Side-chain replacements in a nanobody against a DUF2442 protein

The target is a bacterial DUF2442 domain-containing protein.

Target sequence: MRIAELHPQSDWVLSIVAEDGRVGIFDVSPYLEYEAFEALRDHEEFMKVSNGGYFIEWECGADLSADTIEARWQVVGEDAERITA

Starting nanobody, numbered sequentially rather than by an antibody scheme: QVQLVESGGGLVQAGGSLRLSCAASGLTENTKVIAWFRRAPGKEREFVAAIFLEDDYTYYADSVKGRFTISRDHAKNTVSLQMNSLRPEDTAVYYCAALVLRRDGPGSVSGTTYYWGQGTRVTVSA

Structure prediction before any mutation:
């Protein structure tokens, strides 16, 4: 997956647009338990993310591959048939 | 509970315009996206447009880009779809949907739930 747009949100969620037109959200919060990502518990540091296309990186040095994101992201419309009350 | 009620559907000639509205209630911080989908007779439901509620970022399917505009009225909790330059191929039942994250604890997304409106019918005649 190549990332076209990256929009960090207030609750450690990333809104992501892929170049193939998919749109989704990715929850970074499970990663905050790992030493490499601990700095992102400060939300100001979390907002300092940049798009590398096939990866993303934060100013603090943490990074995630686009393949890691694609494996777990929640894509708009793909779960339309899984409506629950 | 999120509740969504669509309105504004109808019959219009090709080249015309319609404005759909989605009245939303029960929104929480876990409600991340409101989107429009459509289902034409004999076809599967397809994505039309989305708005991300935190930053009002918008995204469109290629088939409607440049013709449709999704927007939000924060005071009324209403999401609208302005449809211009309508074509017979746009004939469908249009559904408003909300994507809600589920969490099993702090920072642990366990899944998603969609809430759907009842739909509003749009017919575009040649």
């Amino acid at each position: 997956m190549r990332i076209a747009e990256l929009h960090p949100q207030s609750d450690w969620v990333l809104s992501i647009v892929a170049e193939d037109g998919r749109v989704g959200i990715f929850d970074v919060s499970p990663y905050l338990e790992y030493e490499a990502f601990e700095a992102l518990r400060d939300h100001e540091e979390f907002m300092k993310v940049s798009n590398g296309g096939y990866f993303i990186e934060w100013e603090c040095g943490a990074d995630l591959s686009a393949d890691t994101i694609e494996a777990r992201w929640q894509v708009v419309g793909e779960d339309a048939e899984r409506i629950t009350a | 509970q999120v509740q969504l009620v669509e309105s504004g559907g109808g019959l219009v000639q090709a080249g015309g315009s319609l404005r759909l509205s989605c009245a939303a209630s029960g929104l929480t911080e876990n409600t991340k996206v409101i989107a429009w989908f459509r289902r034409a007779p004999g076809k599967e439901r397809e994505f039309v447009a989305a708005i991300f509620l935190e930053d009002d970022y918008t995204y469109y399917a290629d088939s409607v880009k440049g013709r449709f505009t999704i927007s939000r009225d924060h005071a009324k909790n209403t999401v609208s779809l302005q449809m211009n330059s309508l074509r017979p191929e746009d004939t469908a039942v249009y559904y408003c949907a909300a994507l809600v994250l589920r969490r099993d604890g702090p920072g642990s997304v366990s899944g998603t739930t969609y809430y759907w409106g009842q739909g509003t019918r749009v017919t575009v005649s040649a």

Nothing here is measured experimentally; structures and binding effects alike are computational predictions.

Round 1. In the binder's CDR2 loop, Tyr59 rests against target Val17 and Val23. Is p.Tyr59Val deleterious to binding?

Result: No, it is predicted to be neutral. Valine keeps the contact with target Val17 and loses Val23, so a smaller hydrophobic group seems to suffice. The starting nanobody remains the working design.

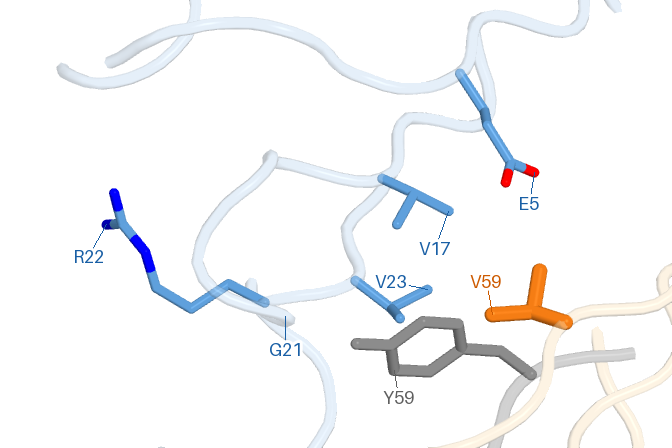
Binder p.Tyr59Val near target Val17 and Val23, with the old side chain gray, the new one orange and target residues blue. Only one of the repeated predictions is pictured each time, with dashes for its possible hydrogen bonds; the text counts only contacts that most of the models share.

Round 2. Binder Phe52 in CDR2 lies against target Ser15 and Val23. In CDR3, Arg103 forms a salt bridge with target Asp11, while Ser108 has no steady partner. What is your verdict on p.Phe52Ser, p.Arg103Tyr and p.Ser108Arg together: a help, a hindrance, or neither?

Result: A large predicted hindrance, and the set is dropped. The binder cannot be placed reliably on the target. Losing both an aromatic contact and a charge pair is a plausible cause, but the effects cannot be separated.

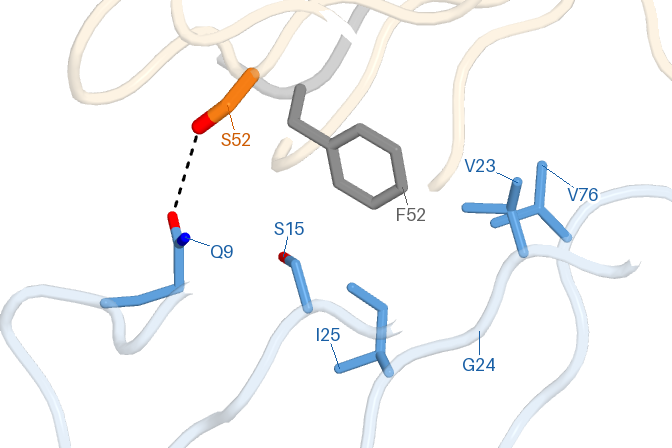
Binder p.Phe52Ser beside target Ser15, Val23 and Ile25.

Round 3. Binder Lys32 in CDR1 pairs with target Asp11 and leans on Ile25. Binder Tyr114 in CDR3 hydrogen-bonds to the backbone of target Val75 and Gly77 and lies against Gly77 and Asp79. With p.Lys32Asn and p.Tyr114Trp, does the binder hold on as well as before?

Result: No, it is predicted to hold on less well, and neither replacement is kept. Its placement is uncertain; the missing lysine charge or tyrosine hydroxyl could be responsible.

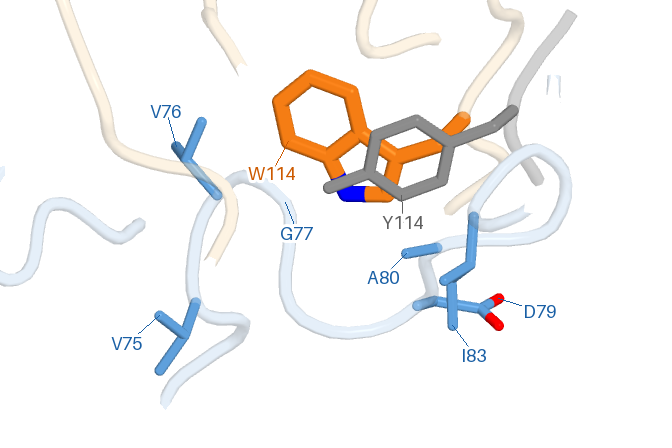
Binder p.Tyr114Trp beside target Val75, Gly77 and Asp79.

Round 4. In CDR2, Glu54 touches target Gln9 and Ser10, hydrogen-bonds to that serine's side chain and backbone, and sits near the like-charged Asp11. Binder Tyr57 hydrogen-bonds to target Glu5 and touches His7, while binder Tyr114 bonds to the target backbone at Val75 and Gly77. If p.Glu54Leu, p.Tyr57Ser and p.Tyr114Leu went in, would the complex be more or less stable?

Result: Less stable, by prediction, so the working design stands. No dependable structure emerges, though both leucines remove hydrogen-bonding groups, which may matter.

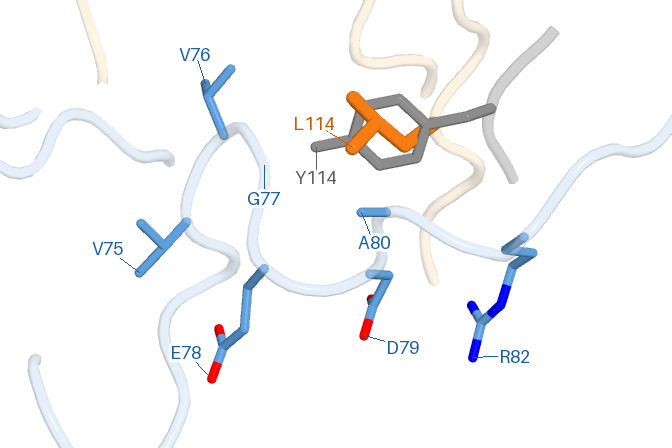
Binder p.Tyr114Leu near target Val75, Gly77 and Asp79.

Round 5. Take p.Glu54Leu alone, replacing the binder glutamate that bonds to target Ser10. We need a binder at least as good as the working design. Does this one clear that bar?

Result: No, it is predicted to fall short and is set aside. Its binding geometry is unresolved, but this replacement is harmful by itself. The polar target stretch from Gln9 to Asp11 probably makes a poor setting for a hydrocarbon side chain.

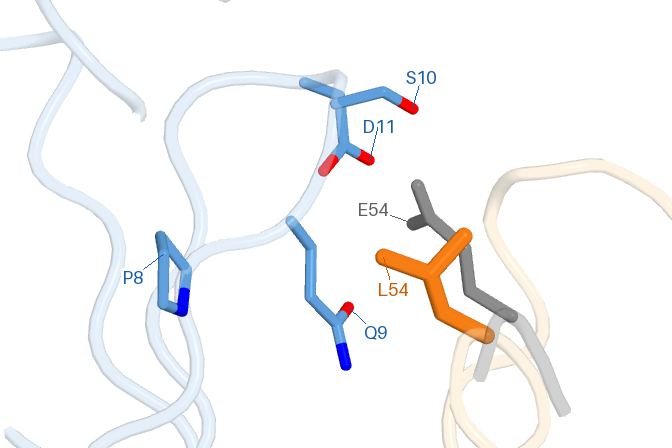
Binder p.Glu54Leu beside target Gln9, Ser10 and Asp11.

Round 6. Binder Glu29 in CDR1 makes no lasting contact with the target. Is p.Glu29Asn deleterious?

Result: No, the computed effect is neutral, and glutamate stays. Asparagine finds no partner either, which probably explains why removing the charge matters so little.

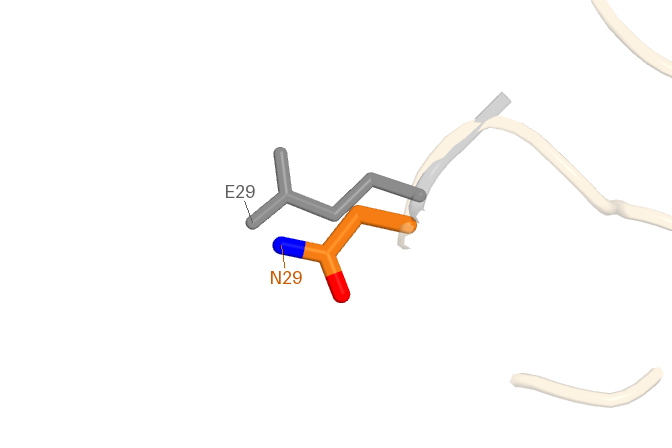
Binder p.Glu29Asn, with no target residue close enough to draw.

Round 7. Binder Lys32 meets target Asp11 and Ile25, binder Tyr59 covers target Val17 and Val23, and Val109 in CDR3 touches target Asp27. Are p.Lys32Tyr, p.Tyr59Trp and p.Val109Arg together a help, a hindrance, or neither?

Result: Neither, really, in the prediction, and they are not adopted. The binder shifts. Its Tyr32 hydrogen-bonds to target Asp11 and touches Val13 and Ile25, its Trp59 keeps both valine contacts, and its Arg109 has no steady partner. Binder Arg103 gains a bond to the backbone of target Asp11. These new contacts may offset the lost lysine salt bridge.

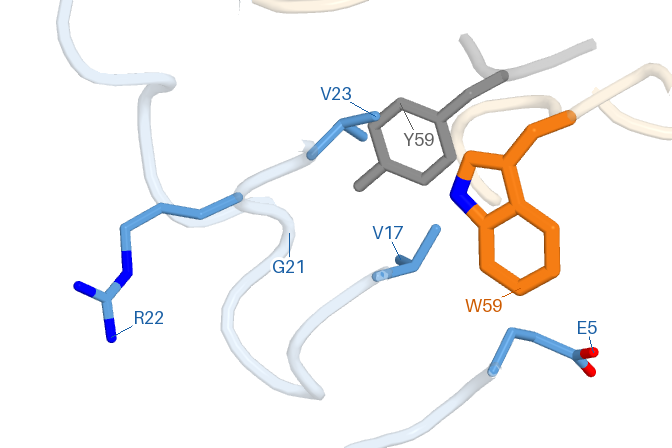
Binder p.Tyr59Trp near target Val17, Gly21 and Val23.

Round 8. In CDR3, Thr113 has no regular target contact, while its neighbour Tyr114 bonds to the backbone of target Val75 and Gly77 and touches Asp79. With p.Thr113Tyr and p.Tyr114Glu, does the binder still hold on as well?

Result: Yes, and it is predicted to hold on better, so both enter the working design. The binder repositions, and its Tyr113 lies against target Val76 and hydrogen-bonds to that residue's backbone, while its Glu114 has no steady contact. In the framework, Arg45 gains a salt bridge to target Asp79 and Phe47 reaches target Gly77, although binder Tyr57 loses target Glu5 and His7. The new tyrosine appears to take over the old one's backbone-binding role, but neither replacement is tested alone.

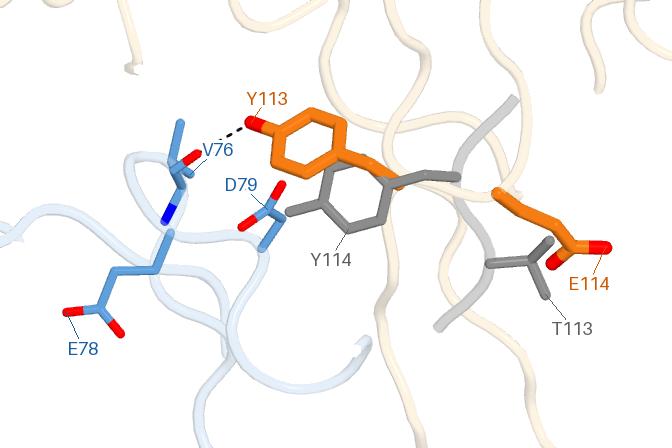
Binder p.Thr113Tyr and p.Tyr114Glu near target Val76, Glu78 and Asp79, with the old binder laid onto the new pose.

Round 9. Binder Lys32 still pairs with target Asp11 and touches Ile25, and Ala50 in CDR2 just grazes target Val76. Would p.Lys32Arg with p.Ala50Tyr make the complex more or less stable?

Result: Much less stable, as computed, and both are discarded. There is no trustworthy arrangement to inspect. Tyrosine may crowd a space that accommodates alanine, or arginine may fit poorly despite keeping the charge.

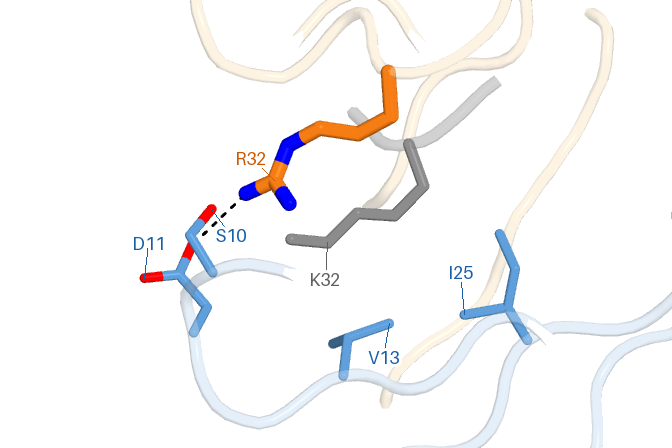
Binder p.Lys32Arg beside target Asp11, Val13 and Ile25.

Round 10. Binder Tyr57 now rests on target Val17, and Gly107 in CDR3 brushes target Pro30 and Arg72. Does a variant with p.Tyr57Ser and p.Gly107Met meet the bar set by the working design?

Result: Yes, it is predicted to match it, though it is not carried forward. Binder Ser57 loses steady contact, and Met107 only skims target Pro30, Tyr34, Arg72 and Ala85. Neither position seems to contribute much in this orientation.

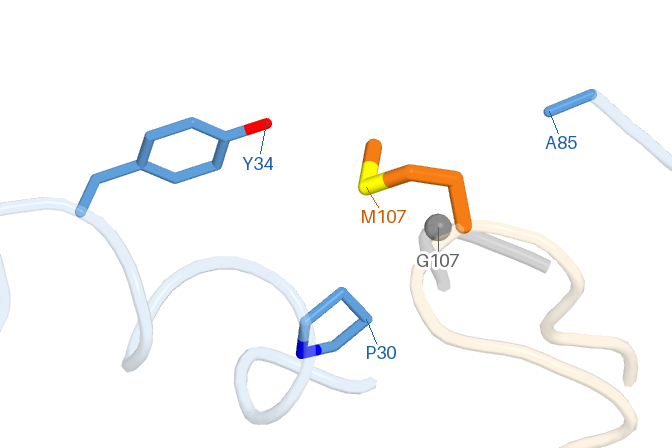
Binder p.Gly107Met near target Pro30, Tyr34 and Ala85.

Round 11. In CDR2, Asp55 hydrogen-bonds to target Gln9 and Tyr57 touches target Val17. In CDR3, Gly111 lightly contacts target Gln74 and Glu81. Is the combination of p.Asp55Asn, p.Tyr57Phe and p.Gly111Gln deleterious?

Result: No, it is modelled as neutral, and the working design is unchanged. Binder Asn55 loses the hydrogen bond, Phe57 keeps target Val17, and Gln111 settles against target Ile25 and Gln74. Gains and losses may roughly cancel.

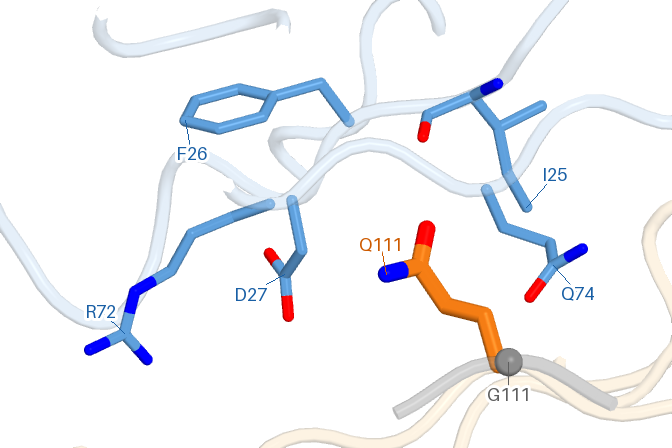
Binder p.Gly111Gln near target Ile25, Arg72 and Gln74.

Round 12. Binder Glu54 hydrogen-bonds to target Ser10, binder Tyr59 bonds to the backbone of target Gly21 and touches Val23, and binder Tyr113 bonds to the backbone of target Val76. What is your verdict on p.Glu54Gln, p.Tyr59Phe and p.Tyr113Trp?

Result: A severe predicted hindrance, with no reliable binding geometry, and all are rejected. Each looks conservative, yet together they remove an acidic charge and the hydroxyls of both tyrosines. Any of those losses, or tryptophan's bulk, could contribute.

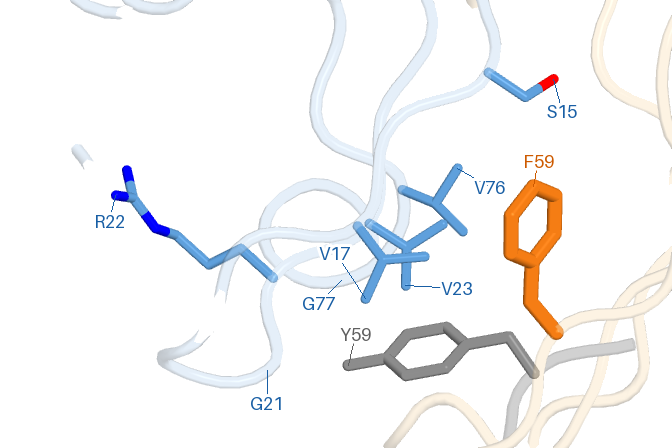
Binder p.Tyr59Phe beside target Val17, Gly21 and Val23.

Round 13. Binder Glu29 now makes glancing contact with target Asp11. Does the p.Glu29Asp variant hold on as well as before?

Result: Yes, just as well by prediction, and glutamate is retained. The shorter acid has no steady target contact, again suggesting a peripheral position.

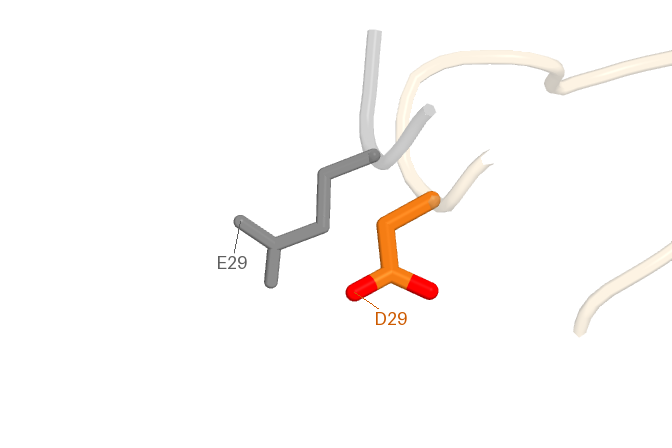
Binder p.Glu29Asp, with no target residue near enough to show.

Round 14. Binder Thr112 in CDR3 sits against target Glu81. If p.Thr112Ile went in, would the complex be more or less stable?

Result: More stable, as modelled, and Ile112 joins the working design. It only brushes target Gln74, so its own contacts do not explain the gain. Elsewhere, binder Phe47, Leu99 and Leu101 gain contacts with target Val76, Gln74 and Val13, respectively, while binder Val109 loses target Asp27. Isoleucine keeps threonine's branched shape without the hydroxyl, and may help the loop settle.

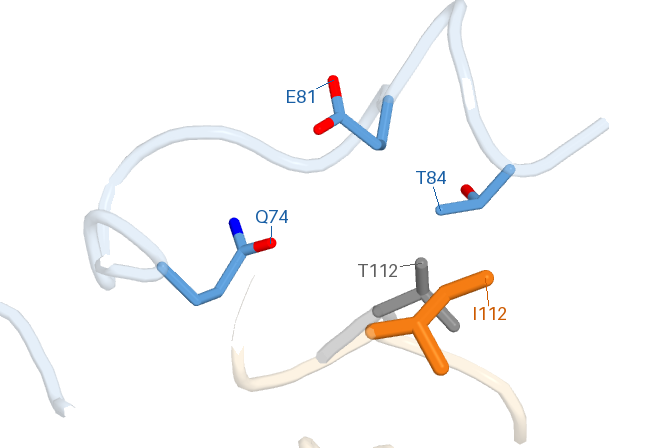
Binder p.Thr112Ile near target Gln74, Glu81 and Thr84.

Round 15. Binder Asp55 now just reaches target Gln9. In CDR3, Leu99 presses against target Ile25 and Gln74, and Arg102 has no steady partner. Is a variant with p.Asp55Glu, p.Leu99Ile and p.Arg102Ser at least as good as the working design?

Result: No, it falls short in the prediction and is dropped. Binder Glu55 and Ile99 make only marginal contacts, and Ser102 no steady ones. Binder Leu101 loses target Val13, and binder Ser110 loses bonds to the target backbone at Asp27 and Arg72. Isoleucine's different branching may loosen CDR3 packing, though its effect is not isolated.

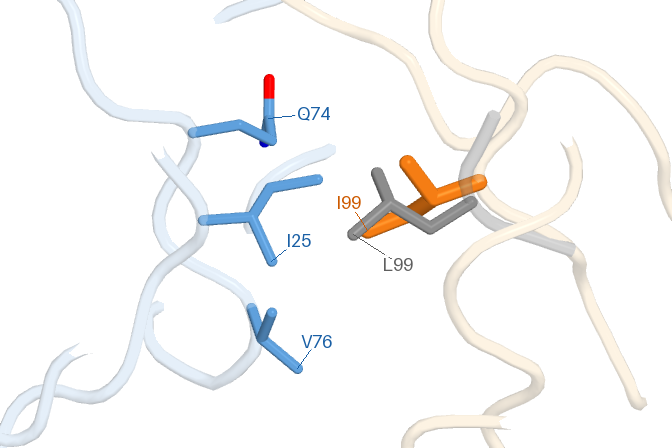
Binder p.Leu99Ile beside target Ile25, Gln74 and Val76.

Round 16. Binder Glu54 touches target Gln9 and bonds to Ser10. In CDR3, Asp104 has no steady partner, while Ser110 lies against target Ile25 and Phe26 and bonds to the backbone of Asp27 and Arg72. Are p.Glu54Asp, p.Asp104Gly and p.Ser110Arg together deleterious?

Result: No, they are predicted to be strongly advantageous, and all enter the working design. Binder Asp54 keeps target Gln9 but loses Ser10, binder Gly104 grazes target Asp27 and Pro30, and binder Arg110 scarcely reaches target Ile83. These sparse contacts do not account for the gain. The binder also shifts, trading some contacts for others as its Phe37, Phe47 and Phe52 meet target Val76, Val23 and Val17, respectively. Better seating of rings on valines is a plausible reason, with no single replacement earning the credit.

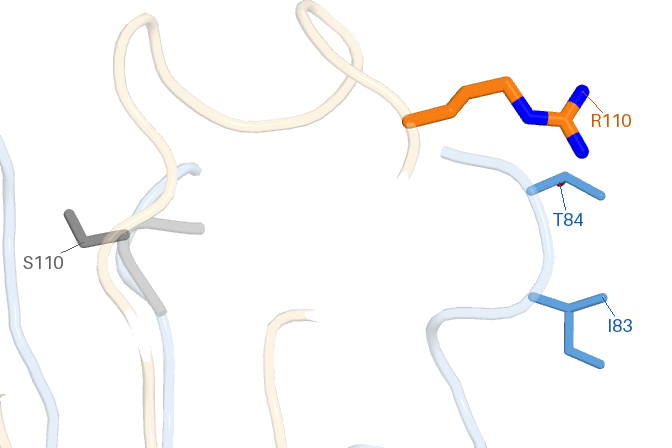
Binder p.Ser110Arg near target Ile83 and Thr84, with the old binder laid onto the new pose.

Round 17. Binder Asp54 touches target Gln9, binder Leu101 covers target Val13 and Ile25, and binder Arg102 lies against target Gln74, bonding to it through its own backbone. Are p.Asp54Thr, p.Leu101Tyr and p.Arg102His a help, a hindrance, or neither?

Result: A large computed hindrance, so none is kept. In a shifted complex, binder Thr54 and Tyr101 hydrogen-bond to target Gln9 and Asp27, respectively. However, Tyr101 leaves target Ile25, binder His102 and Val100 lack the bonds to target Gln74, and binder Arg103 loses its salt bridge to target Asp11. The new bonds apparently cannot repay those losses.

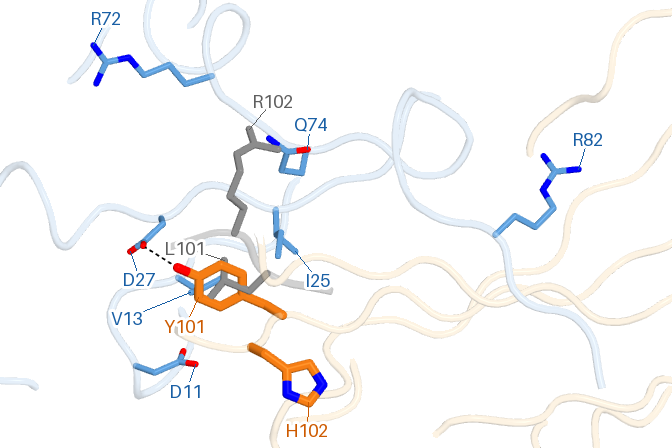
Binder p.Leu101Tyr and p.Arg102His near target Val13, Ile25, Asp27 and Gln74.

Round 18. Binder Tyr57 again bonds to target Glu5 and touches His7, and binder Gly107 grazes target Ala85. Binder Glu114 bonds to the backbone of target Gly77, near the like-charged Asp79. With p.Tyr57Ile, p.Gly107Tyr and p.Glu114Asn, does the binder hold on as well?

Result: No, it is predicted to hold on far less well, and the set is rejected. Binder Ile57 keeps only target His7, Tyr107 meets target Leu32, and Asn114 bonds to the target backbone at Gly77 and Glu78. The binder moves, and its Phe52, Val100 and Leu101 lose target Val17, Gln74 and Val13, respectively. Disturbing these central contacts probably outweighs the additions.

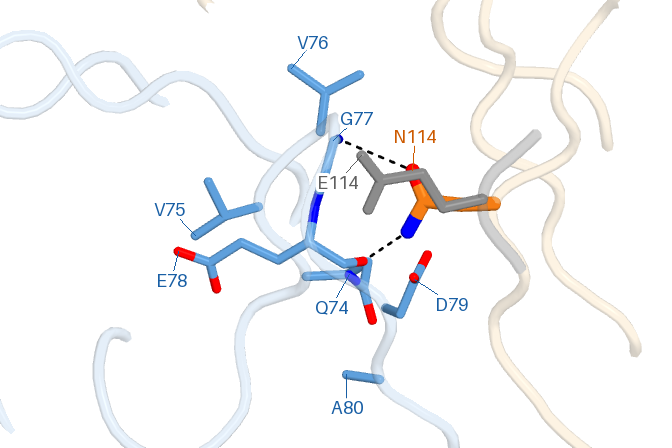
Binder p.Glu114Asn beside target Gly77, Glu78 and Asp79.

The best design overall is the one from round 16, predicted to bind far better than the start and with a confidently modelled interface. It carries p.Glu54Asp, p.Asp104Gly, p.Ser110Arg, p.Thr112Ile, p.Thr113Tyr and p.Tyr114Glu.

Final sequence: QVQLVESGGGLVQAGGSLRLSCAASGLTENTKVIAWFRRAPGKEREFVAAIFLDDDYTYYADSVKGRFTISRDHAKNTVSLQMNSLRPEDTAVYYCAALVLRRGGPGSVRGIYEYWGQGTRVTVSA

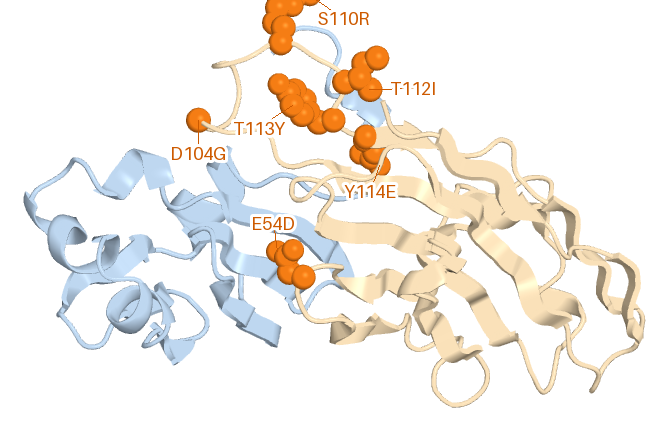
The whole final complex, with the target pale blue, the binder pale orange and side chains that differ from the start as orange spheres.

What, then, does this target want? The predictions favor hydrophobic cover for its Val13, Val17, Val23, Ile25 and Val76, supplied by the binder's aromatic Phe37, Phe47, Phe52 and Tyr59 and its aliphatic Leu99 and Leu101. Around that patch, they favor positive charges at binder Lys32 and Arg103 facing target Asp11, with the arginine also reaching target Asp27. Hydrogen bonds complete the modelled interface: binder Asp55 to target Gln9, Tyr57 to target Glu5, the backbone of Val100 and Arg102 to target Gln74, and Glu114 to the backbone of target Gly77.

Within the binder, the predictions also favor isoleucine at 112, the only gain traced to a single replacement, along with Tyr113 and Glu114 as a pair and Asp54, Gly104 and Arg110 as a set. Position 54 seems to prefer an acid despite the nearby target Asp11: every variant without one fares worse, though only leucine is tested alone. Binder positions 29, 57 and 59 tolerate some changes in earlier working designs, as does 32 with tyrosine, but that freedom may not survive a shift in orientation.

The predictions argue against leucine at binder position 54, and against combinations that strip away Phe52 and Arg103 or loosen Leu99 and Leu101. They favor keeping the hydrophobic patch well seated over adding hydrogen bonds at its expense.